Computed effects of mutations in a nanobody against an addiction module antidote protein

The target is an addiction module antidote protein from Sphingomonadales; the sequence shown may be one domain of it.
Target: MSEILEKLLLPLPDIRSLPSVEAKLIIAFRLAVVASQNSYDCLDHLSERLGGRRAATRILILAETIGAAWQEPFQIGRPCSSLTTPDEIWLVAAIRLAAGDNRPGFDSLSHEMLGDCERERIYHDLGNFVAAYSRPRG
Starting nanobody, numbered sequentially along its chain and used as the first reference: QVQLQESGGGLVQAGGSLRLSCVASGRISSSTIMVWFRQAPGKERKFVAAILGEETYYAESVKGRFTISRDNAKNTVHLQMNSLKPEDTAVYYCHSRDLRTWEDYWGKGTQVTVSS

In silico complex, binder last:
Amino acid sequence: MSEILEKLLLPLPDIRSLPSVEAKLIIAFRLAVVASQNSYDCLDHLSERLGGRRAATRILILAETIGAAWQEPFQIGRPCSSLTTPDEIWLVAAIRLAAGDNRPGFDSLSHEMLGDCERERIYHDLGNFVAAYSRPRG
Amino acid sequence: QVQLQESGGGLVQAGGSLRLSCVASGRISSSTIMVWFRQAPGKERKFVAAILGEETYYAESVKGRFTISRDNAKNTVHLQMNSLKPEDTAVYYCHSRDLRTWEDYWGKGTQVTVSS
Repeated sequence: MSEILEKLLLPLPDIRSLPSVEAKLIIAFRLAVVASQNSYDCLDHLSERLGGRRAATRILILAETIGAAWQEPFQIGRPCSSLTTPDEIWLVAAIRLAAGDNRPGFDSLSHEMLGDCERERIYHDLGNFVAAYSRPRG
Repeated sequence: QVQLQESGGGLVQAGGSLRLSCVASGRISSSTIMVWFRQAPGKERKFVAAILGEETYYAESVKGRFTISRDNAKNTVHLQMNSLKPEDTAVYYCHSRDLRTWEDYWGKGTQVTVSS
């Protein structure tokens, strides 16, 4: 948690200064959002980036759930941009909290952004993504 | 726009207690991190404690002695400081960061002096 807090207090980072896992997750999420908005079939590309089709499918589901839940558009950078957004930093923090099974931390991170049902759905989808990404075979 | 004002500082003997308050003039959402920093003369500003929603965080030097809390109805954050030591002497600053906009706001600070 203290590492997450430090990240939330620093200036928005350049994606190139992030740990490679975090940068990869941000880029993959950007691709998922753009593909959904433009009807591109990105499953093969996401599978290569995330190490399997299960993780790729789960990040596509997560992107849809987040898009439906956010009252204003979830802010992403262009796929190749080095600039991060506040929402992208939120996403990386949320993934870490779900990976640690830290629901109270996730609720605190998202309290006024999301209602109870939306938080439940997103936390569930984050857990499914983390499971698929961490254990591609299961 | 948010304006922050600290109060509750003063002179206290070692072992004593003080309660700092930080009042915000604008609405503070739960997506806002509220933080206390302190700065001793000639030194860098250092993290003391933070609250995000109901989660709290503390610097090692103050754990067990300081408690941060939030009163959303009054747009106020408190820092209860117990078992004060001379090394706690500093100007204490209230800080907020909005996680949706990355906007930062700072108070002007309140002096805490702990005499031995």
All structures and binding effects described here were predicted by computation; none was measured in a laboratory.

The first mutant carried four mutations in the binder: p.Tyr57Phe in CDR2, and p.Asp98Arg, p.Thr101Ser and p.Trp102Tyr in CDR3. The modelled interface deteriorated greatly, and the starting design remained the reference. There, Trp102 packed against target Leu8, Pro11, Leu12, Pro86 and Ile89, while its side chain hydrogen-bonded to the backbone of target Leu10. Tyr57 lay against target Met1 and Leu5, Thr101 just grazed target Pro86, and Asp98 had no lasting contact. None of the four new residues could be placed reliably. Tyrosine's smaller ring may cover the nonpolar surface around Trp102 less well, but with four mutations together the cause stays open.

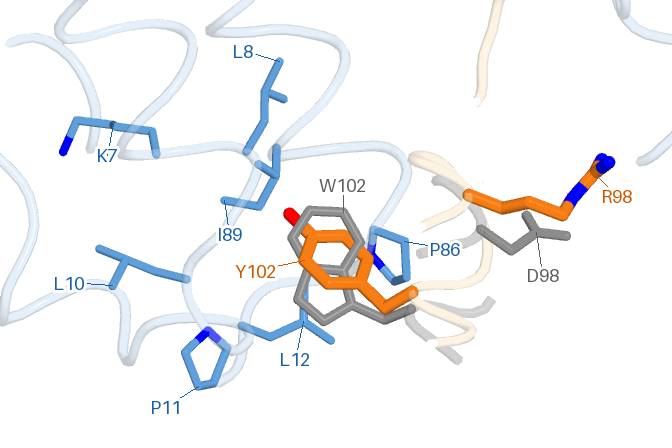
Close-up of p.Trp102Tyr and p.Asp98Arg, with the old side chains in gray, the new ones in orange and the target's residues, including Leu8, Pro11, Leu12, Pro86 and Ile89, in blue. The close-ups each come from a single predicted structure, whose polar contacts are dashed; the discussion ignores those that don't recur across predictions.

The next mutant combined p.Ser31Ala in CDR1 with p.Glu54Arg in CDR2. The modelled interface improved, and this mutant became the reference. Its contacts hardly changed: residue 31 packed on target Met113 both before and after, and residue 54 stayed at the edge of target Ser108. Alanine, being less polar than serine, may simply sit more comfortably beside methionine. The contacts do not show how much either mutation contributed.

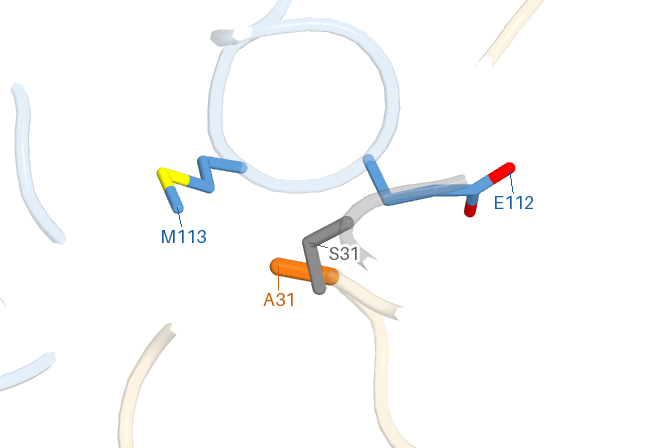
Close-up of p.Ser31Ala beside target Glu112 and Met113.

Two CDR3 mutations, p.Thr101Ser and p.Trp102Tyr, were then placed on the new reference. The modelled interface again deteriorated by a wide margin, and the reference was kept. Trp102 had been making the same broad nonpolar contacts and the same hydrogen bond to the backbone of target Leu10, while Thr101 only brushed target Pro86. Neither replacement settled into a dependable position. The large loss therefore did not need the mutations at 57 and 98. Lost aromatic surface at 102 is the likelier reason, since Thr101 had so little contact to lose, though the pair was not separated.

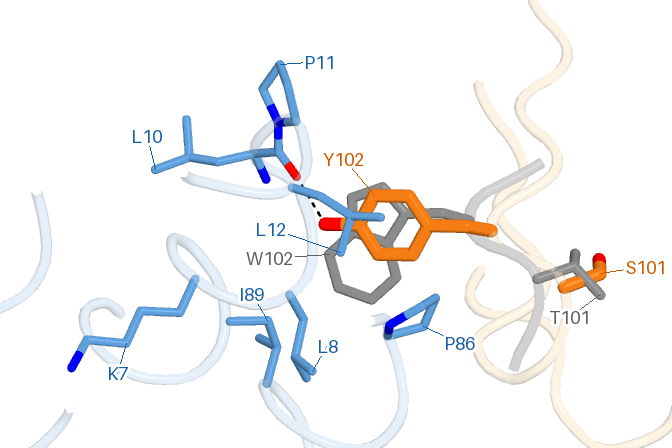
Close-up of p.Trp102Tyr and p.Thr101Ser near target Leu8, Leu10, Pro11, Leu12, Pro86 and Ile89.

Next came p.Arg100Gly with p.Thr101Asn, both in CDR3. Here too the modelled interface deteriorated greatly, and the reference did not change. Arg100 had formed a salt bridge with target Asp87, packed on target Asp87 and Met113, and used its side chain to hydrogen-bond to the backbone of target Pro73. Glycine has no side chain with which to do any of this, which probably matters more than the change at 101, where threonine had only skimmed target Pro86. The model gave no trustworthy placement for either new residue.

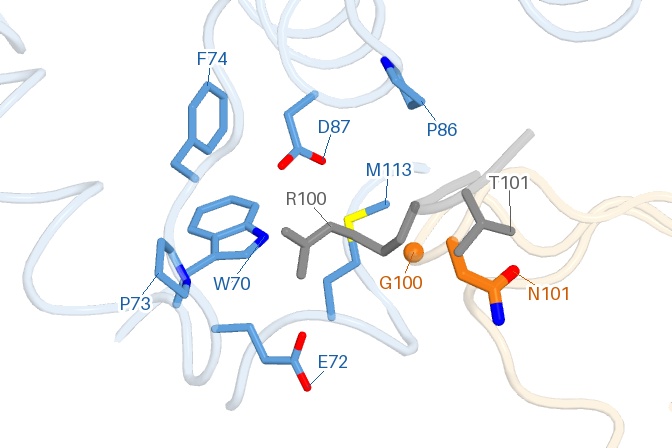
Close-up of p.Arg100Gly and p.Thr101Asn, with the mutant laid onto the earlier design's pose, near target Glu72, Pro73, Asp87 and Met113.

A mutant with four mutations followed: p.Ile33Trp in CDR1, p.Tyr57Phe in CDR2, and p.Arg97Lys and p.Leu99Tyr in CDR3. Its modelled interface deteriorated greatly, so the reference stood. Ile33 had packed on target Leu5 and Leu9, Tyr57 on target Met1 and Leu5, and Leu99 on target Leu8. Arg97 had packed on target Leu9 and hydrogen-bonded through its side chain to the backbone of target Leu8 and Leu10. All four positions became uncertain. Lysine keeps the positive charge but has fewer groups for hydrogen bonding, a possible part of the loss, although no single mutation can be blamed.

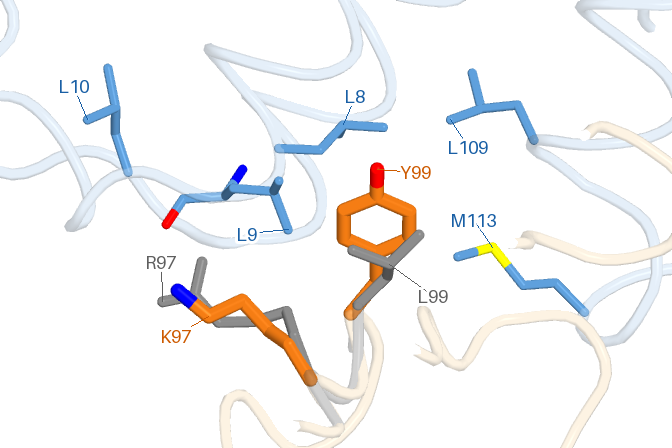
Close-up of p.Arg97Lys and p.Leu99Tyr, with the mutant laid onto the earlier design's pose, near target Leu8, Leu9 and Leu10.

In CDR2, p.Leu52Glu was paired with p.Gly53Leu. The modelled interface deteriorated, once more by a large amount, and the reference was retained. Leu52 had packed on target Ser108 and Leu109, and its backbone had hydrogen-bonded to target Ser108. Gly53 had made only light contact with target Ser108 and His111. Neither glutamate nor the new leucine found a clear position. A charged side chain is a poor match for target Leu109, which may explain part of the result; the effect of leucine at 53 cannot be separated from it.

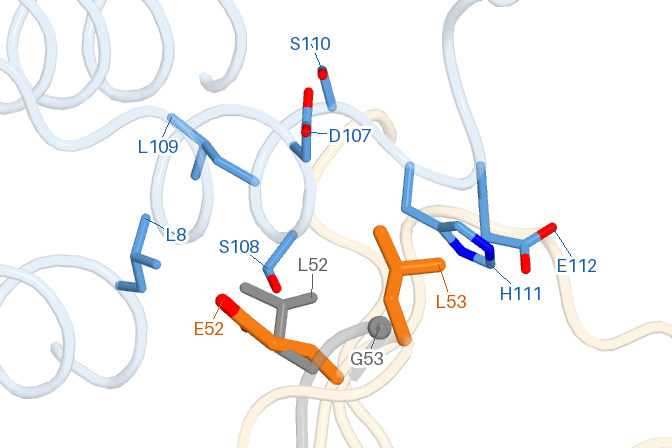
Close-up of p.Leu52Glu and p.Gly53Leu, with the mutant laid onto the earlier design's pose, near target Ser108, Leu109 and His111.

The following mutant took positions 31 and 54 back to their starting residues, p.Ala31Ser and p.Arg54Glu, and added p.Tyr57Phe and p.Thr101Ser. The modelled interface deteriorated greatly, and the reference held. This time the pose was clear. Ser31 still packed on target Met113, Phe57 on target Met1 and Leu5, and Ser101 still grazed target Pro86. Glu54 lost its faint contact with target Ser108. Elsewhere, Leu52 no longer packed on target Leu109, and Glu55 lost its backbone hydrogen bond to target Ser108. These modest differences do not fully explain so large a drop.

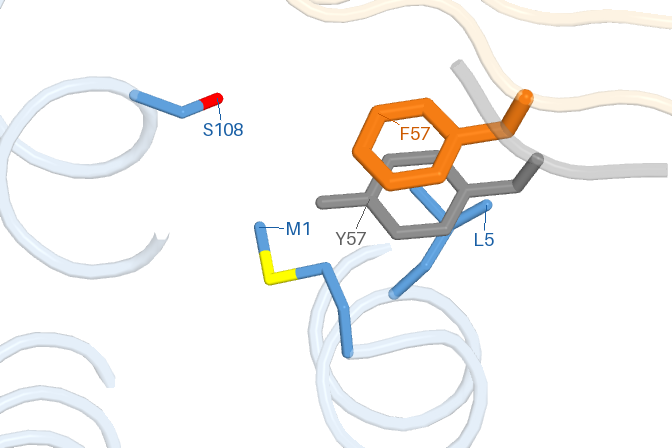
Close-up of p.Tyr57Phe near target Met1, Leu5 and Ser108.

Four mutations came next: p.Ala31Arg in CDR1, p.Leu52Met and p.Glu55Asn in CDR2, and p.Trp102Val in CDR3. The modelled interface deteriorated severely, leaving the reference in place. Ala31 had packed on target Met113, and Leu52 on target Ser108 and Leu109. Glu55 had touched target Ser108, and the backbones of both 52 and 55 had hydrogen-bonded to that serine. Trp102 had kept its wide nonpolar contact and its bond to the backbone of target Leu10. No new side chain was placed with confidence. Valine is much smaller than tryptophan and cannot form a side-chain hydrogen bond, a likely contributor among four.

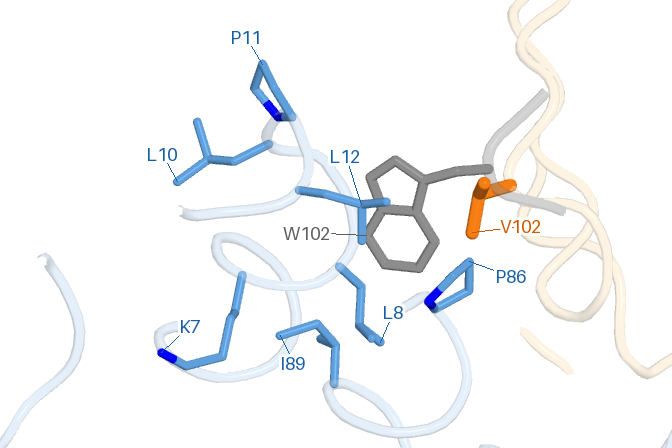
Close-up of p.Trp102Val, with the mutant laid onto the earlier design's pose, near target Leu8, Leu10, Pro11, Leu12, Pro86 and Ile89.

Another set of four joined p.Ile33Val in CDR1, p.Glu55Met and p.Tyr57Gly in CDR2, and p.Asp98Glu in CDR3. With these, the modelled interface improved, and the mutant became the reference. Met55 kept the backbone hydrogen bond to target Ser108 and now packed on target Met1, Ile4, Leu5, Gly105 and Ser108. Val33 kept target Leu9 but lost Leu5, Gly57 barely reached target Ser2 and Leu5, and residue 98 still had no steady contact. Phe47 and Ala50 also left target Leu5, while Leu52 gained it but lost its backbone bond to target Ser108. Methionine's long nonpolar side chain probably suits this mostly nonpolar patch better than charged glutamate, though the gain belongs to the set.

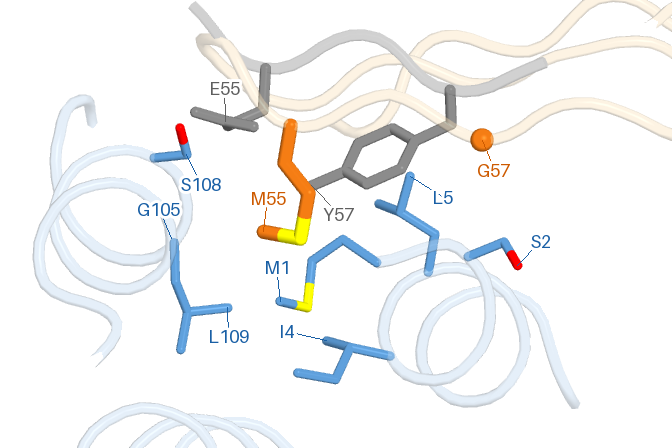
Close-up of p.Glu55Met and p.Tyr57Gly near target Met1, Ser2, Ile4, Leu5, Gly105 and Ser108.

Two further CDR2 mutations, p.Gly53Gln and p.Gly57Arg, were tested together. The modelled interface deteriorated greatly, and the reference remained. Yet the local contacts grew. Gln53 packed on target Ser108 and His111, where glycine had only touched the serine. Arg57 formed a salt bridge with target Glu6, hydrogen-bonded to target Ser2, and packed on both residues and on target Leu5. Val33 also gained target Leu5. The one recorded loss was the hydrogen bond from Arg100 to the backbone of target Pro73. The contacts do not account for the drop, a reminder that more contacts need not mean a better predicted interface.

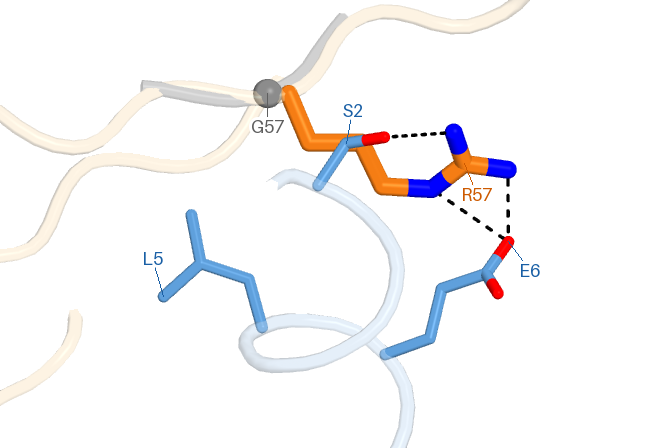
Close-up of p.Gly57Arg near target Ser2, Leu5 and Glu6.

The mutant after that carried p.Thr32Asn in CDR1 and p.Gly53His in CDR2. The modelled interface improved, and the reference was updated. His53 packed on target Ser108 and His111, Asn32 came just within reach of target Glu112, and Val33 gained target Leu8, while Leu52 lost target Leu5. The added surface of histidine over glycine may have helped. Still, Gln53 had touched the same two target residues in a poorer mutant, so contact there is not the whole story, and the part played by Asn32 is unknown.

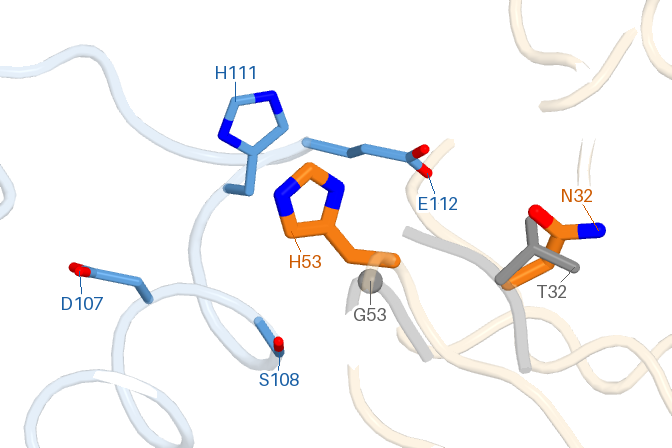
Close-up of p.Gly53His and p.Thr32Asn near target Ser108, His111 and Glu112.

Then p.Arg97Phe and p.Trp102Asp were made together in CDR3. The modelled interface deteriorated greatly, and the reference was not replaced. Arg97 had hydrogen-bonded through its side chain to the backbone of target Leu8 and Leu10 and packed on target Leu9; Trp102 had covered target Leu8, Pro11, Leu12, Pro86 and Ile89. Both positions lost a reliable placement. Phenylalanine cannot make the arginine's hydrogen bonds and aspartate puts a charge against nonpolar residues, so either mutation could plausibly do harm.

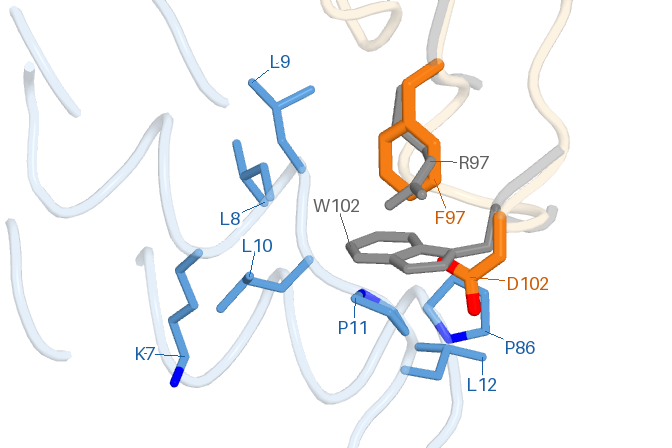
Close-up of p.Trp102Asp and p.Arg97Phe, with the mutant laid onto the earlier design's pose, near target Leu8, Leu9, Leu10, Pro11, Leu12 and Pro86.

A subtler pair was p.Leu52Phe in CDR2 with p.Thr101Ala in CDR3. Even so, the modelled interface deteriorated by a large margin, and the reference stayed. Leu52 had packed on target Ser108 and Leu109, and Thr101 had scarcely met target Pro86. Neither new residue had a well-defined position. Phenylalanine is as nonpolar as this site seems to need but bulkier than leucine, so size may be the difficulty.

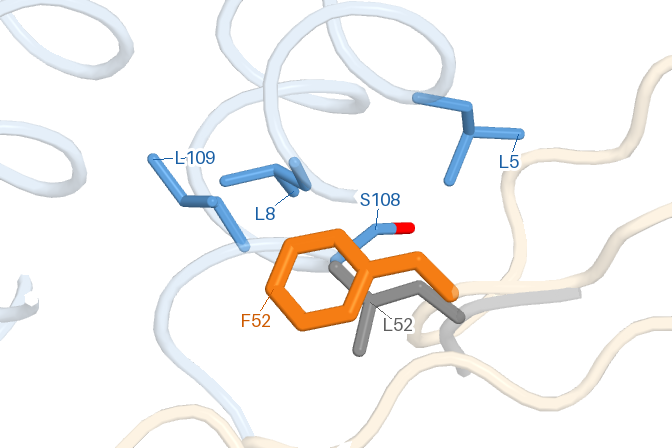
Close-up of p.Leu52Phe, with the mutant laid onto the earlier design's pose, near target Leu5, Leu8, Ser108 and Leu109.

CDR3 was changed again with p.Arg100Val and p.Thr101Ile. The modelled interface deteriorated greatly, and the reference was unaltered. In that reference, Arg100 bridged to both target Glu72 and Asp87, packed on target Asp87 and Met113, and hydrogen-bonded to the backbone of target Pro73. The mutant's residues could not be located securely. Valine has no charge to offer the two acidic residues, a probable reason for the loss, with the effect of Ile101 unresolved.

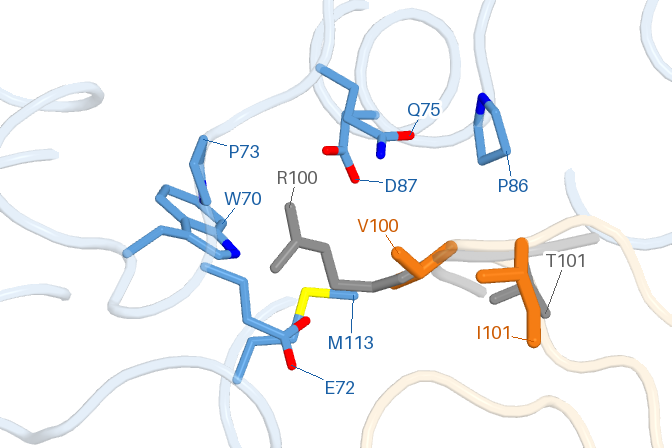
Close-up of p.Arg100Val and p.Thr101Ile, with the mutant laid onto the earlier design's pose, near target Glu72, Pro73, Asp87 and Met113.

The next mutant paired p.Ala50Leu in CDR2 with p.Arg97Leu in CDR3. The modelled interface deteriorated greatly, and the reference was kept. The binder also adopted a different pose. Leu50 packed on target Leu97, Gly105 and Leu109, where Ala50 had only brushed target Leu5 and Leu9. Leu97 of the binder now met target Ala99 and made a backbone hydrogen bond to target Arg96, having given up Arg97's contacts with target Leu8, Leu9 and Leu10. Losing those side-chain hydrogen bonds may have helped release the original pose, but the larger residue at 50 could also be responsible.

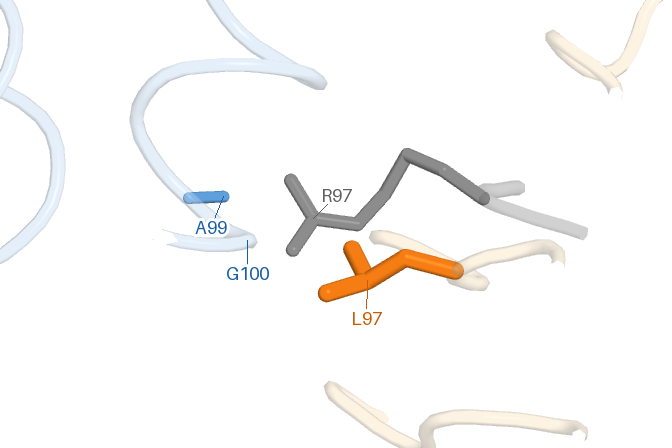
Close-up of p.Arg97Leu near target Ala99 and Gly100, with the old binder laid onto the new pose.

Position 97 was changed once more, in p.Arg97Ile with p.Arg54Leu. The modelled interface deteriorated greatly, and the reference persisted. Arg54 had contributed a backbone hydrogen bond to target Ser108, and Arg97 its side-chain bonds to the backbone of target Leu8 and Leu10. Neither replacement was placed with certainty. Isoleucine, like the other nonpolar residues tried at 97, cannot supply those side-chain bonds, which is the simplest explanation, though not an isolated one.

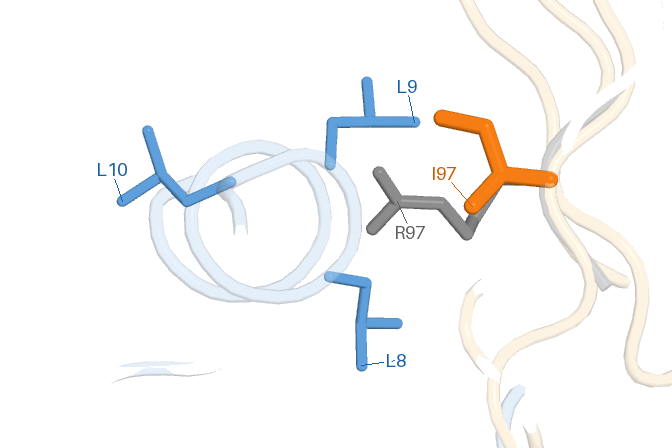
Close-up of p.Arg97Ile, with the mutant laid onto the earlier design's pose, near target Leu8, Leu9 and Leu10.

A broader mutant held p.Ala31Tyr in CDR1, p.His53Gln and p.Met55Thr in CDR2, and p.Arg97Phe in CDR3. The modelled interface deteriorated greatly, and the reference endured. Ala31 had packed on target Glu112 and Met113, His53 on target Ser108 and His111, and Met55 on target Ile4, Leu5, Gly105 and Ser108, while Arg97 had held target Leu8, Leu9 and Leu10. All four placements became unreliable. Threonine is shorter and more polar than methionine, so it probably covers the patch less well, but the four effects cannot be divided.

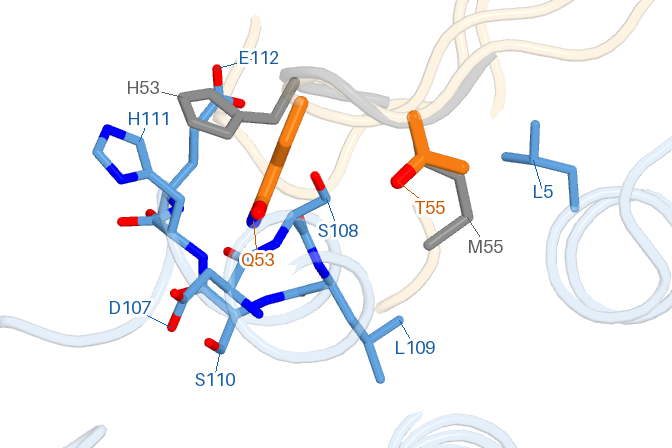
Close-up of p.Met55Thr and p.His53Gln, with the mutant laid onto the earlier design's pose, near target Leu5, Ser108 and His111.

The last mutant changed two CDR1 positions, p.Val33Ala and p.Val35Glu. The modelled interface deteriorated greatly, and the reference was final. Val33 had packed on target Leu5, Leu8 and Leu9; Ala33 only grazed Leu9. Glu35 still packed on target Leu9, as Val35 had. Ser30 gained a hydrogen bond to target Glu112, but Ala31 lost target Met113. Less nonpolar surface at 33 and a charge beside leucine at 35 are both plausible causes.

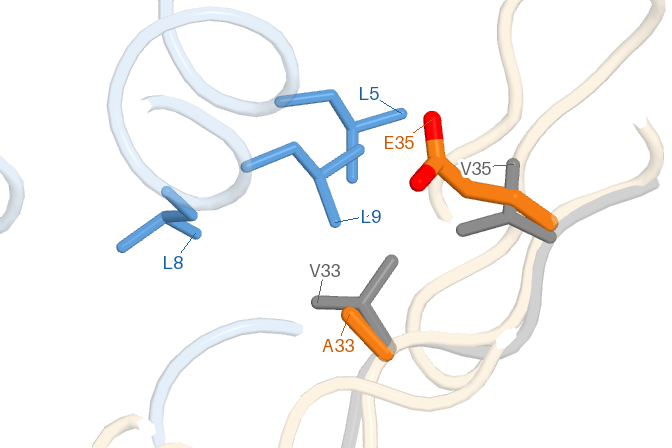
Close-up of p.Val33Ala and p.Val35Glu near target Leu5, Leu8 and Leu9.

The best design overall was therefore the mutant that introduced Asn32 and His53. Relative to the start it carries p.Ser31Ala, p.Thr32Asn, p.Ile33Val, p.Gly53His, p.Glu54Arg, p.Glu55Met, p.Tyr57Gly and p.Asp98Glu, and its modelled interface is far better.
Final design: QVQLQESGGGLVQAGGSLRLSCVASGRISSANVMVWFRQAPGKERKFVAAILHRMTGYAESVKGRFTISRDNAKNTVHLQMNSLKPEDTAVYYCHSRELRTWEDYWGKGTQVTVSS

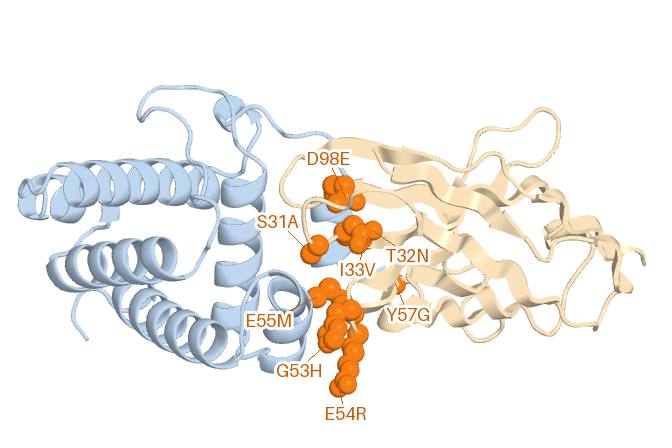
The whole final complex, with the target in pale blue, the binder in pale orange and the side chains that differ from the start as orange spheres.

For this target, the predictions favor a CDR3 that keeps three anchors. Position 102 calls for tryptophan, broad and nonpolar yet able to hydrogen-bond; tyrosine, valine and aspartate all appeared in much poorer mutants. Position 97 calls for arginine, since lysine and three nonpolar residues fared badly, and position 100 calls for arginine facing target Glu72 and Asp87. Every one of these replacements came with other mutations, so the evidence is consistent rather than isolated. Thr101 was altered only alongside other positions, and its own role is unclear.

In CDR2, leucine is favored at 52 over glutamate, methionine or phenylalanine, and a long nonpolar methionine at 55 over glutamate, asparagine or threonine. Histidine at 53, arginine at 54 and glycine at 57 belong to the best design, but their separate value is unproven. In CDR1, small nonpolar residues suit 31 and 33, with valine preferred to alanine at 33, and valine should stay at 35. The predictions advise against placing acidic residues at 35, 52 or 102, removing the arginines at 97 and 100, or judging a mutation by its count of new contacts alone.